Biochemist: The site on this target, a chemosensory protein from Apinae bees, features a loop isoleucine set between two lysines.

The target sequence is: MKVQILLLFTIFILTSFTEAHRDTTSNFLMDRSYVLKQIDCVLKIKECDAIGKKIIALLPEAVNNHCRKCTSRQAALANKLMIFMEQNYPNQWRLILQYYKTTK

The starting nanobody is: QWQLVESGGGLVQAGGSLRLSCTASGFLVSLHYMGWYRQTAGNEREWVAFIDPDGDTRYADSVEGRFTISRDNAKNTVYLQMNSLKPEDTAVYYCAAIVIDSARPRVIKYWGQGTPVTVSS

Computed backbone of the complex, before any changes:
């Protein structure tokens, strides 16, 4: 009985921690103004903040090399972000690919 | 030939309001990223606001909640409504049309002549 209750609390804590991290990322992506500002900087229309500079540094590897040189965390995040961009900002995503994807 | 003509600048007291206008010719404002930048002497032009073809808007942190960018497609004109003006908003304000040239990957900005805004304390 007590061991089962401890396992349930441990599982609950781990799932809550994971949901909090996921919710934080989802909250940033739900902030349309923030996402648009990052897209603008990736397209070189305006200067990037620290997060945007990291995105620009990763983009060539992500879009041209399937993120083979990425850490596992970078690759998972890049894949999530690319799917998000295709679904929610398809026109801007097309422009980003035109900027960063090499053609030969 | 693409042209942008700004108007509406002037002298205003702190806490006051101004509306800047930017009338375009040679292209449709609805098809391009349109924006406002500002410049003080000895500094680079600072981004203030964008409106994109989808009608989405965004603002620099320093002006968020006080400035509003909008457009009137029938008049081919972009506006910047500036409320709660502060002395630090004193600058020359420039309208910009932004073209993303994917063939050479680069951004090309077309500028108006600028309209000066002075906010006195």
């Amino acid at each position: 009985m007590k061991v089962q209750i401890l396992l349930l609390f441990t599982i609950f804590i781990l799932t809550s921690f994971t949901e909090a991290h996921r919710d934080t990322t989802s909250n940033f992506l739900m902030d349309r103004s923030y996402v648009l500002k990052q897209i603008d900087c990736v397209l070189k229309i305006k200067e990037c903040d620290a997060i945007g500079k990291k995105i620009i540094a990763l983009l060539p590897e992500a879009v041209n090399n399937h993120c083979r040189k990425c850490t596992s965390r970078q690759a998972a995040l890049a894949n999530k972000l690319m799917i998000f961009m295709e679904q929610n900002y398809p026109n801007q995503w097309r422009l980003i690919l035109q900027y960063y994807k090499t053609t030969k | 030939q693409w042209q942008l003509v700004e108007s509406g600048g002037g002298l205003v007291q702190a806490g006051g309001s101004l509306r800047l206008s930017c009338t375009a010719s040679g292209f449709l404002v609805s098809l391009h990223y349109m924006g406002w930048y500002r410049q003080t002497a000895g500094n680079e032009r600072e981004w203030v606001a964008f409106i994109d073809p989808d009608g989405d808007t965004r603002y620099a942190d320093s002006v968020e909640g006080r400035f509003t960018i909008s457009r009137d497609n029938a008049k081919n004109t972009v506006y910047l409504q500036m409320n709660s003006l502060k002395p630090e908003d004193t600058a020359v304000y420039y309208c910009a049309a932004i073209v993303i040239d994917s063939a050479r990957p680069r951004v090309i900005k077309y500028w108006g002549q600028g309209t000066p805004v002075t906010v006195s304390s």

How do they meet?

Structural biologist: Every structure and outcome here is computed, with none measured at the bench. Numbering runs sequentially along each chain, without an antibody scheme. That isoleucine, target Ile45, meets binder Tyr33, Phe50 and Ile98, drawing on all three CDR loops. Binder Asp56 pairs with target Arg32, binder Arg58 with target Asp40, and framework Asp61 and Glu64 with target Lys37. CDR3 also reaches target Leu95, Gln98 and Tyr99.

Biochemist: True or false: giving the binder alanine in place of Ile100 and isoleucine in place of Val107 strengthens binding.

Structural biologist: False; predicted binding gets weaker. Ile100 starts against target Leu95 and Tyr99, and Val107 against target Lys44, but the variant cannot be placed reliably. Alanine may leave a hydrophobic gap, though either swap could be responsible. The start remains the incumbent, our best so far.

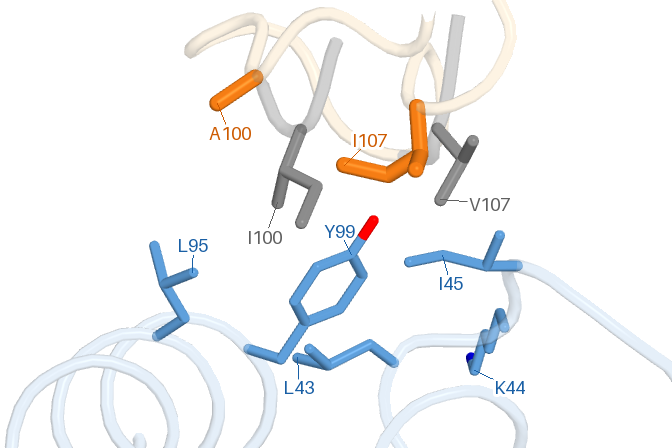
Alanine in place of Ile100 and isoleucine in place of Val107, overlaid on the earlier pose, with old side chains gray, new ones orange, and target Leu43, Lys44, Ile45, Leu95 and Tyr99 blue. Dashes in these pictures mark polar contacts in a single prediction; the text counts only contacts that most of the models share.

Biochemist: Do threonine in place of Ser102 and glutamate in place of Arg106 tend to improve or spoil binding?

Structural biologist: They seem to do neither in the prediction, so neither is kept. Threonine still touches target Gln98 but lacks serine's hydrogen bond, while position 106 only grazes target Tyr99 either way. Binder Pro105 gains a backbone hydrogen bond to Tyr99, and binder Tyr33 replaces Phe50 against target Asp40, so gains may offset losses.

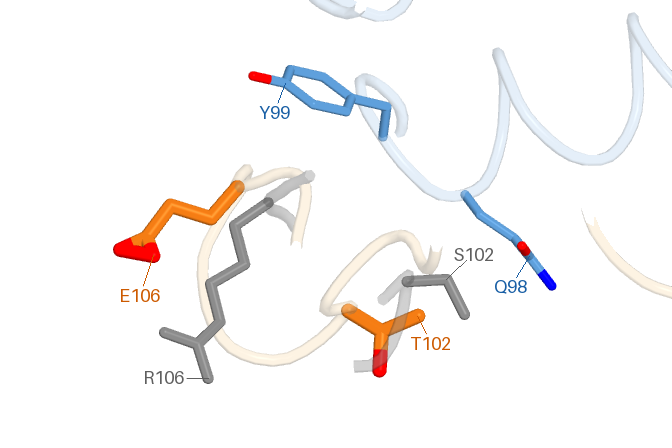
Threonine in place of Ser102 and glutamate in place of Arg106, with target Gln98 and Tyr99.

Biochemist: Is binding impaired by valine in place of Ile98 and lysine in place of Ile100?

Structural biologist: Yes, predicted binding is severely impaired, with no dependable pose. The isoleucines cover target Ile45, Leu95 and Tyr99. Shortening one and charging the other probably suits that greasy surface poorly.

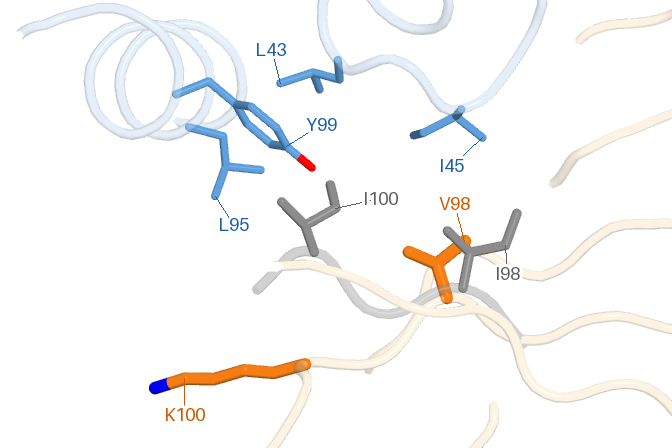
Valine in place of Ile98 and lysine in place of Ile100, overlaid on the earlier pose, with target Leu43, Ile45, Leu95 and Tyr99.

Biochemist: Is leucine in place of Asp52 an upgrade over the incumbent?

Structural biologist: No, it's a large predicted downgrade, and no convincing complex emerges. Asp52 only brushes target Leu36 and Gln92, so its contacts don't explain the loss.

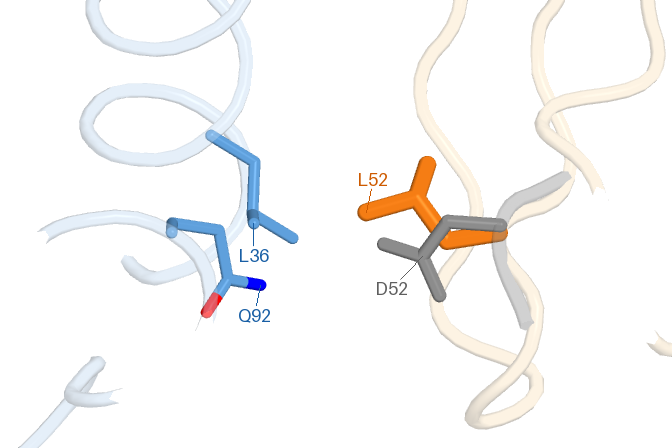
Leucine in place of Asp52, overlaid on the earlier pose, with target Leu36 and Gln92.

Biochemist: True or false: glutamate in place of Asp54, with arginine in place of Lys109, strengthens binding.

Structural biologist: True, predicted binding improves. Asp54 hardly reaches target Gln92, whereas glutamate rests on target Asn91 and hydrogen-bonds to it. Lys109 skims target Ile45, whereas arginine hydrogen-bonds to its backbone. Both keep their charge and add reach, though this trial cannot divide the credit. The pair is carried forward in a new incumbent.

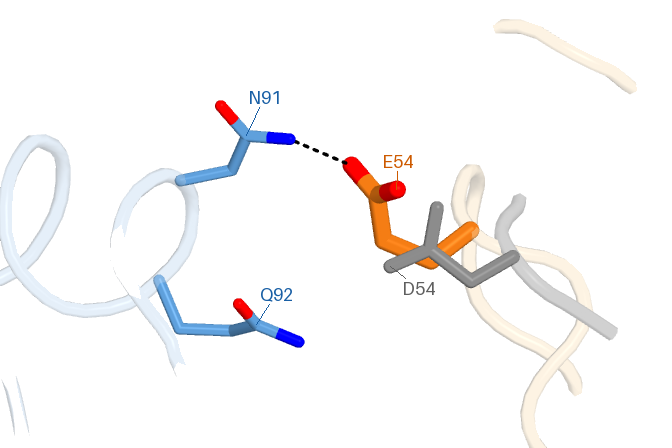
Glutamate in place of Asp54, with target Asn91 and Gln92.

Biochemist: Does glutamate in place of Tyr59 tend to improve or spoil binding?

Structural biologist: It tends to spoil it, as modelled. Tyr59 has a backbone hydrogen bond to target Lys37, while glutamate holds no steady contact. Binder Trp47 and Arg58 also lose their packing on Lys37, and binder Ile100 leaves target Ile45. New contacts with target Leu43, Asn91 and Gln92 apparently fail to compensate.

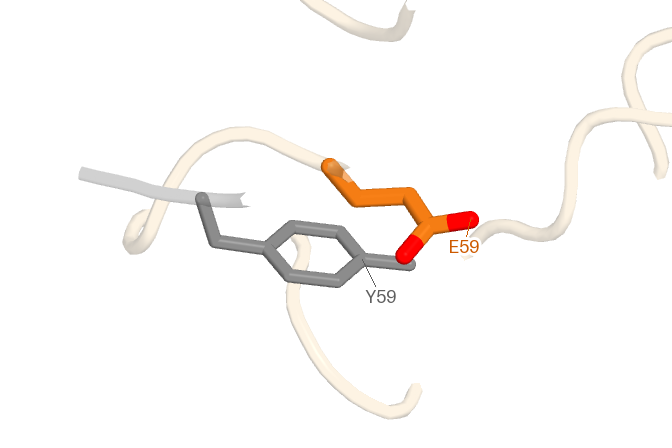
Glutamate in place of Tyr59, with no target residue near enough to draw.

Biochemist: Is binding impaired by glycine in place of Arg109?

Structural biologist: Yes, heavily impaired in the prediction, which finds no reliable placement. Glycine removes the side chain that bonds to the backbone of target Ile45, and it may also loosen CDR3.

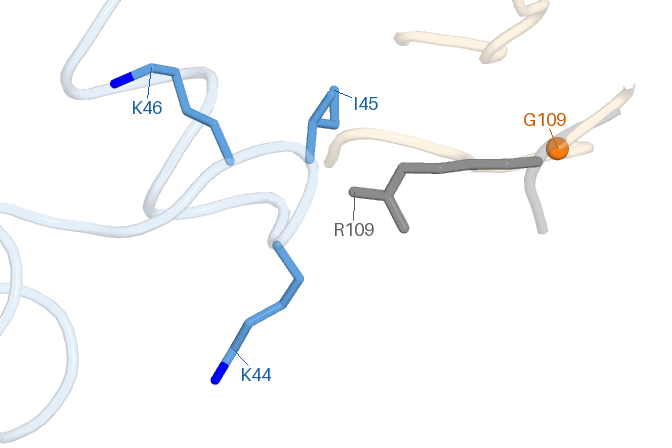
Glycine in place of Arg109, overlaid on the earlier pose, with target Lys44, Ile45 and Lys46.

Biochemist: Is valine in place of Arg106 an upgrade?

Structural biologist: No, it's a computed downgrade. Both residues merely graze target Tyr99, so the contacts offer no explanation.

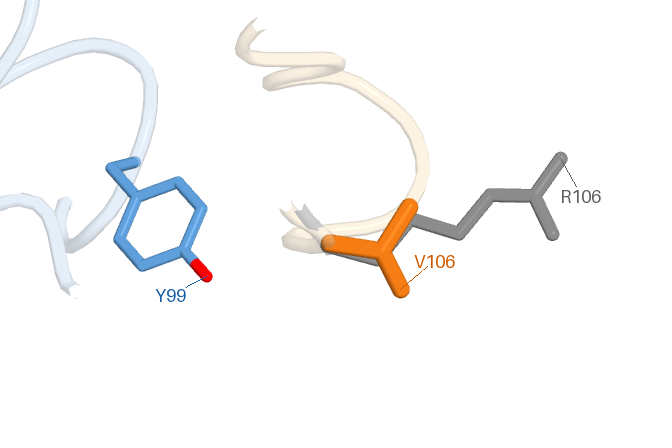
Valine in place of Arg106, with target Tyr99.

Biochemist: True or false: arginine in place of Asp52, with leucine in place of Glu54, strengthens binding.

Structural biologist: False; predicted binding gets much weaker, and the pose becomes uncertain. Leucine cannot reproduce glutamate's hydrogen bond to target Asn91, and arginine reverses a charge beside target Leu36 and Gln92. Either could hurt.

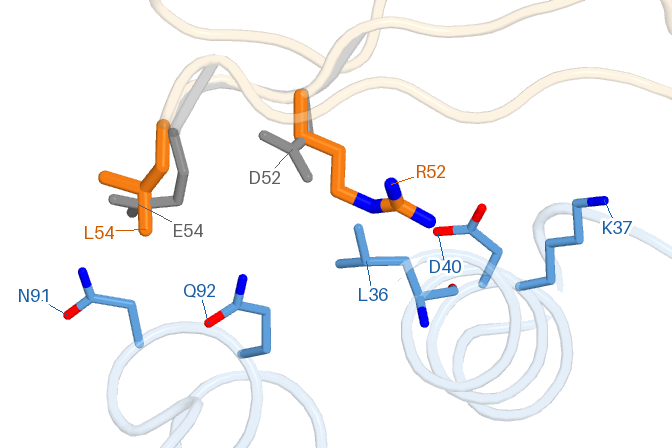
Arginine in place of Asp52 and leucine in place of Glu54, overlaid on the earlier pose, with target Leu36, Lys37, Asp40, Asn91 and Gln92.

Biochemist: Do isoleucine in place of Arg58 and threonine in place of Ser102 improve or spoil binding?

Structural biologist: They are predicted to spoil it badly, leaving no trustworthy pose. Arg58 lies along target Leu36 and Lys37 and forms a salt bridge with Asp40, while Ser102 touches target Gln98. Losing the bridge is a plausible cause, but this trial doesn't isolate it.

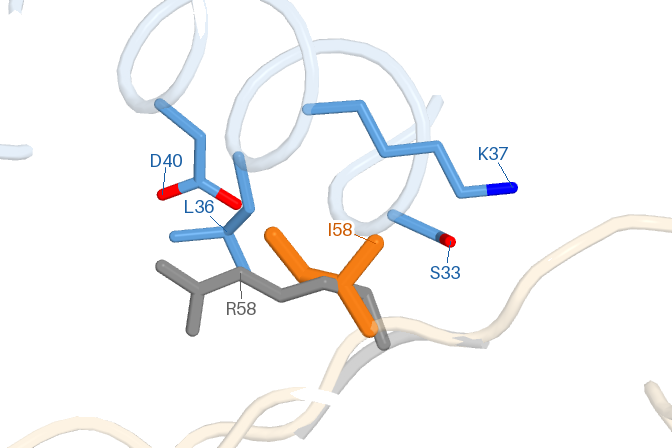
Isoleucine in place of Arg58, overlaid on the earlier pose, with target Ser33, Leu36, Lys37 and Asp40.

Biochemist: Is binding impaired by asparagine in place of Asp56 and glutamine in place of Arg58?

Structural biologist: Yes, modelled binding is greatly impaired, with no clear docking arrangement. Neutral amides can hydrogen-bond but cannot replace the salt bridges to target Arg32 and Asp40. That suggests this helix needs complementary charge as well as polarity.

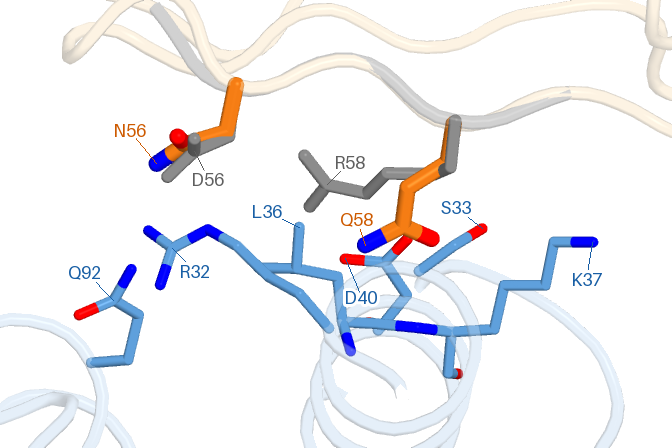
Asparagine in place of Asp56 and glutamine in place of Arg58, overlaid on the earlier pose, with target Arg32, Ser33, Leu36, Lys37, Asp40 and Gln92.

Biochemist: Is glutamine in place of Val107 an upgrade over the incumbent?

Structural biologist: No, it's a steep predicted downgrade, without a credible pose. Valine sits against target Lys44. Lysine has a long hydrocarbon stem, which may suit compact valine better than a longer, polar neighbor.

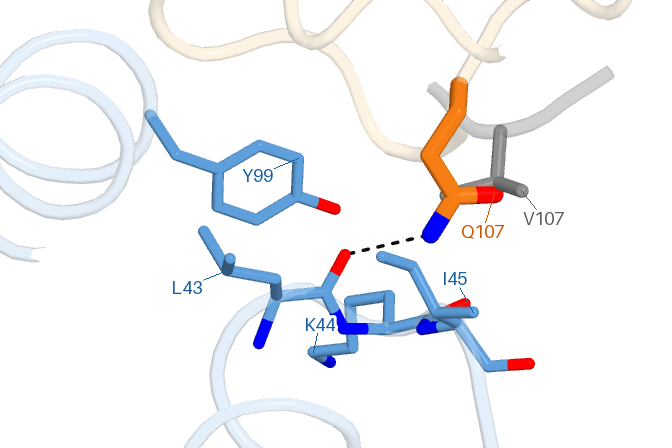
Glutamine in place of Val107, with target Leu43, Lys44, Ile45 and Tyr99.

Biochemist: True or false: threonine in place of Ser102, on its own, strengthens binding.

Structural biologist: True, computed binding improves, and the swap joins the incumbent. Serine touches target Gln98; threonine reaches Tyr99 too, and binder Ile100 regains contact with target Leu95. The extra methyl probably tightens the packing. Both earlier trials with this threonine included another swap, which may have masked its benefit.

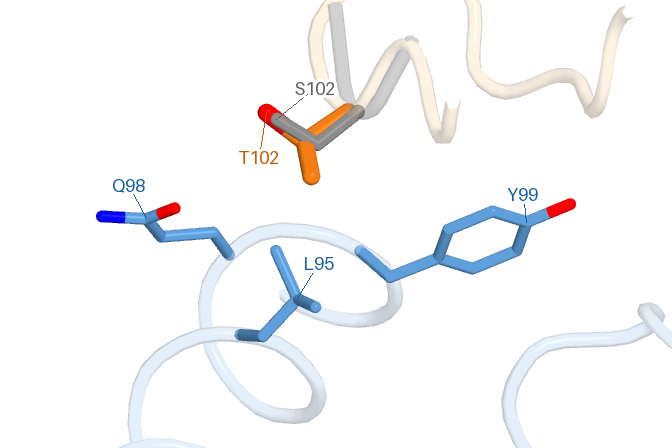
Threonine in place of Ser102, with target Leu95, Gln98 and Tyr99.

Biochemist: Does leucine in place of Ile100 tend to improve or spoil binding?

Structural biologist: It tends to spoil predicted binding. Isoleucine now nestles among target Leu43, Ile45, Leu95 and Tyr99, while leucine keeps only Ile45. Binder Arg106 gains a backbone hydrogen bond to Tyr99 and binder Val107 reaches Ile45, apparently without making up the loss. Since leucine and isoleucine are isomers, the branching seems to matter.

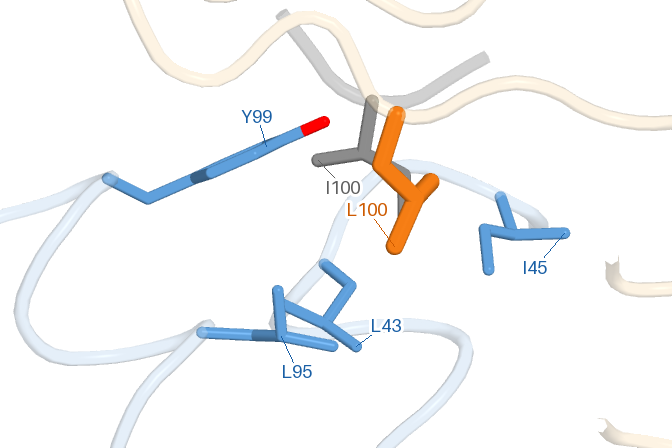
Leucine in place of Ile100, with target Leu43, Ile45, Leu95 and Tyr99.

Biochemist: Is binding impaired by arginine in place of Thr102 and lysine in place of Arg106?

Structural biologist: Yes, sharply impaired, by prediction. Threonine's packing against target Gln98 and Tyr99 dwindles to a glancing touch on Gln98, and binder Ile100 loses target Leu43. That seems to outweigh a new backbone hydrogen bond between Lys106 and target Tyr99, and binder Phe50 meeting target Lys46.

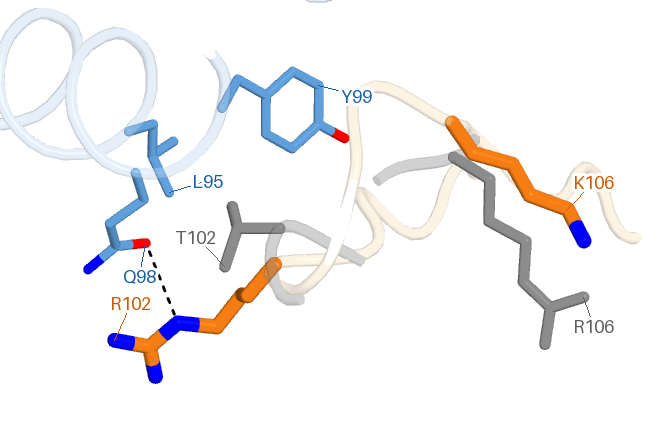
Arginine in place of Thr102 and lysine in place of Arg106, with target Leu95, Gln98 and Tyr99.

Biochemist: Is lysine in place of Arg106 an upgrade by itself?

Structural biologist: No, it's a predicted sideways move, so arginine stays. Either basic residue just skims target Tyr99. This points to arginine at 102 as the main problem in the previous trial, perhaps through its bulk.

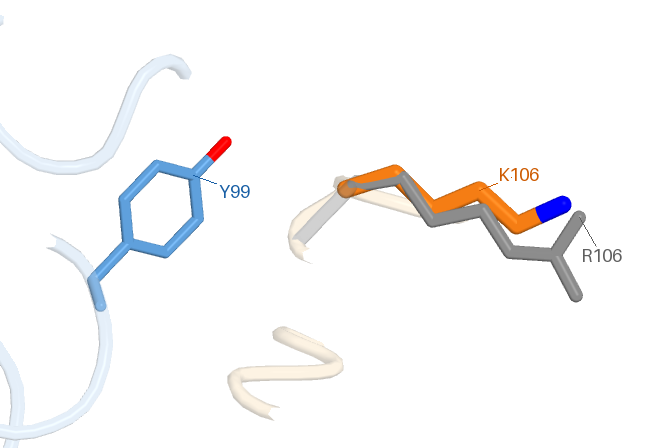
Lysine in place of Arg106, with target Tyr99.

Biochemist: True or false: aspartate in place of Glu54 strengthens binding.

Structural biologist: False; modelled binding gets weaker. Aspartate loses the hydrogen bond and packing with target Asn91, scarcely reaching it or Gln92. With charge unchanged, this reversal suggests that glutamate's extra methylene helps in its own right.

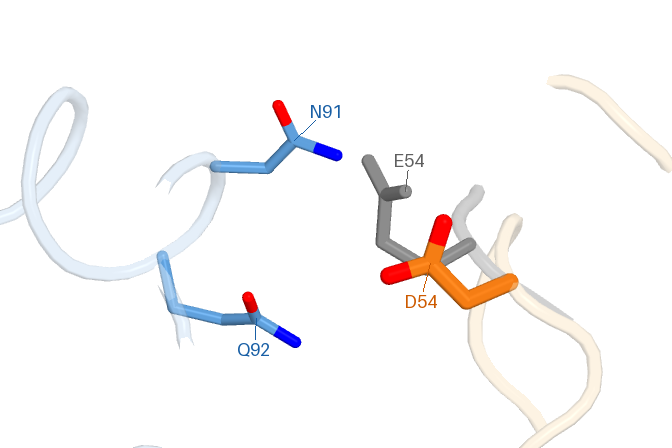
Aspartate in place of Glu54, with target Asn91 and Gln92.

Biochemist: Do glycine in place of Tyr33 and methionine in place of Ile100 improve or spoil binding?

Structural biologist: They are expected to spoil it severely, and no pose is convincing. Glycine removes the ring lying on target Ile45, while methionine puts a flexible, unbranched chain where isoleucine fits the hydrophobic patch. Their shares of the loss can't be separated.

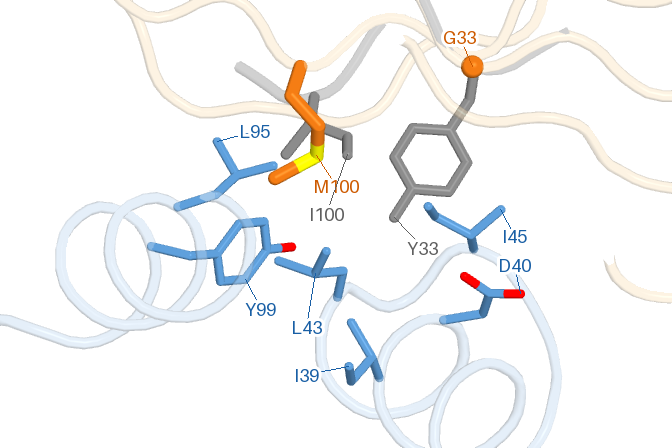
Glycine in place of Tyr33 and methionine in place of Ile100, overlaid on the earlier pose, with target Ile39, Asp40, Leu43, Ile45, Leu95 and Tyr99.

Biochemist: Which design ranks best overall?

Structural biologist: The one with glutamate in place of Asp54, threonine in place of Ser102 and arginine in place of Lys109. Its predicted binding is far better than the start's, with moderate confidence in the interface.

Its sequence is: QWQLVESGGGLVQAGGSLRLSCTASGFLVSLHYMGWYRQTAGNEREWVAFIDPEGDTRYADSVEGRFTISRDNAKNTVYLQMNSLKPEDTAVYYCAAIVIDTARPRVIRYWGQGTPVTVSS

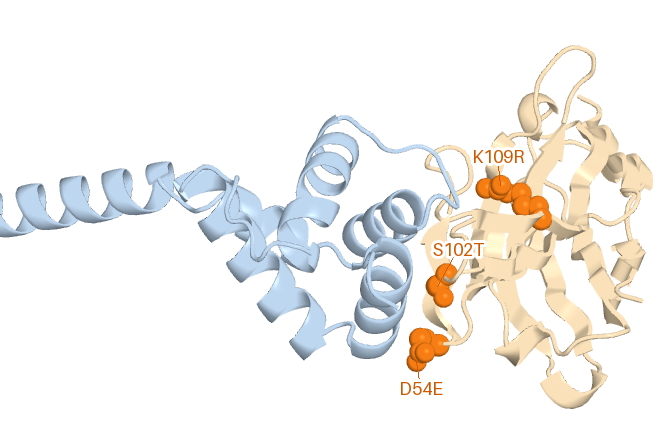
The whole final complex, with the target pale blue, the binder pale orange and side chains that differ from the start as orange spheres.

Biochemist: What does this target want from a binder?

Structural biologist: The predictions favor close hydrophobic packing around target Ile45, supplied by binder Tyr33, Phe50, Ile98 and Ile100. Isoleucine at 100 also spans target Leu43, Leu95 and Tyr99, and even leucine falls short there. Nearby, they favor small, branched side chains: threonine at 102 against target Gln98 and Tyr99, and valine at 107 against target Lys44.

Along the charged helix, they favor keeping binder Asp56 opposite target Arg32 and binder Arg58 opposite target Asp40, with binder Trp47, Tyr59, Asp61 and Glu64 around target Lys37. Polar side chains need reach: glutamate at 54 for target Asn91, and arginine at 109 for the backbone of target Ile45. Binder Asp52 and a basic residue at 106 also look worth keeping, despite little direct contact.

The predictions disfavor neutralizing the binder's 56 and 58 pair, or introducing leucine at 52, glutamate at 59, arginine at 102, valine at 106, glutamine at 107 or glycine at 109. The swaps they reward keep each residue's chemical character and extend it slightly toward the target.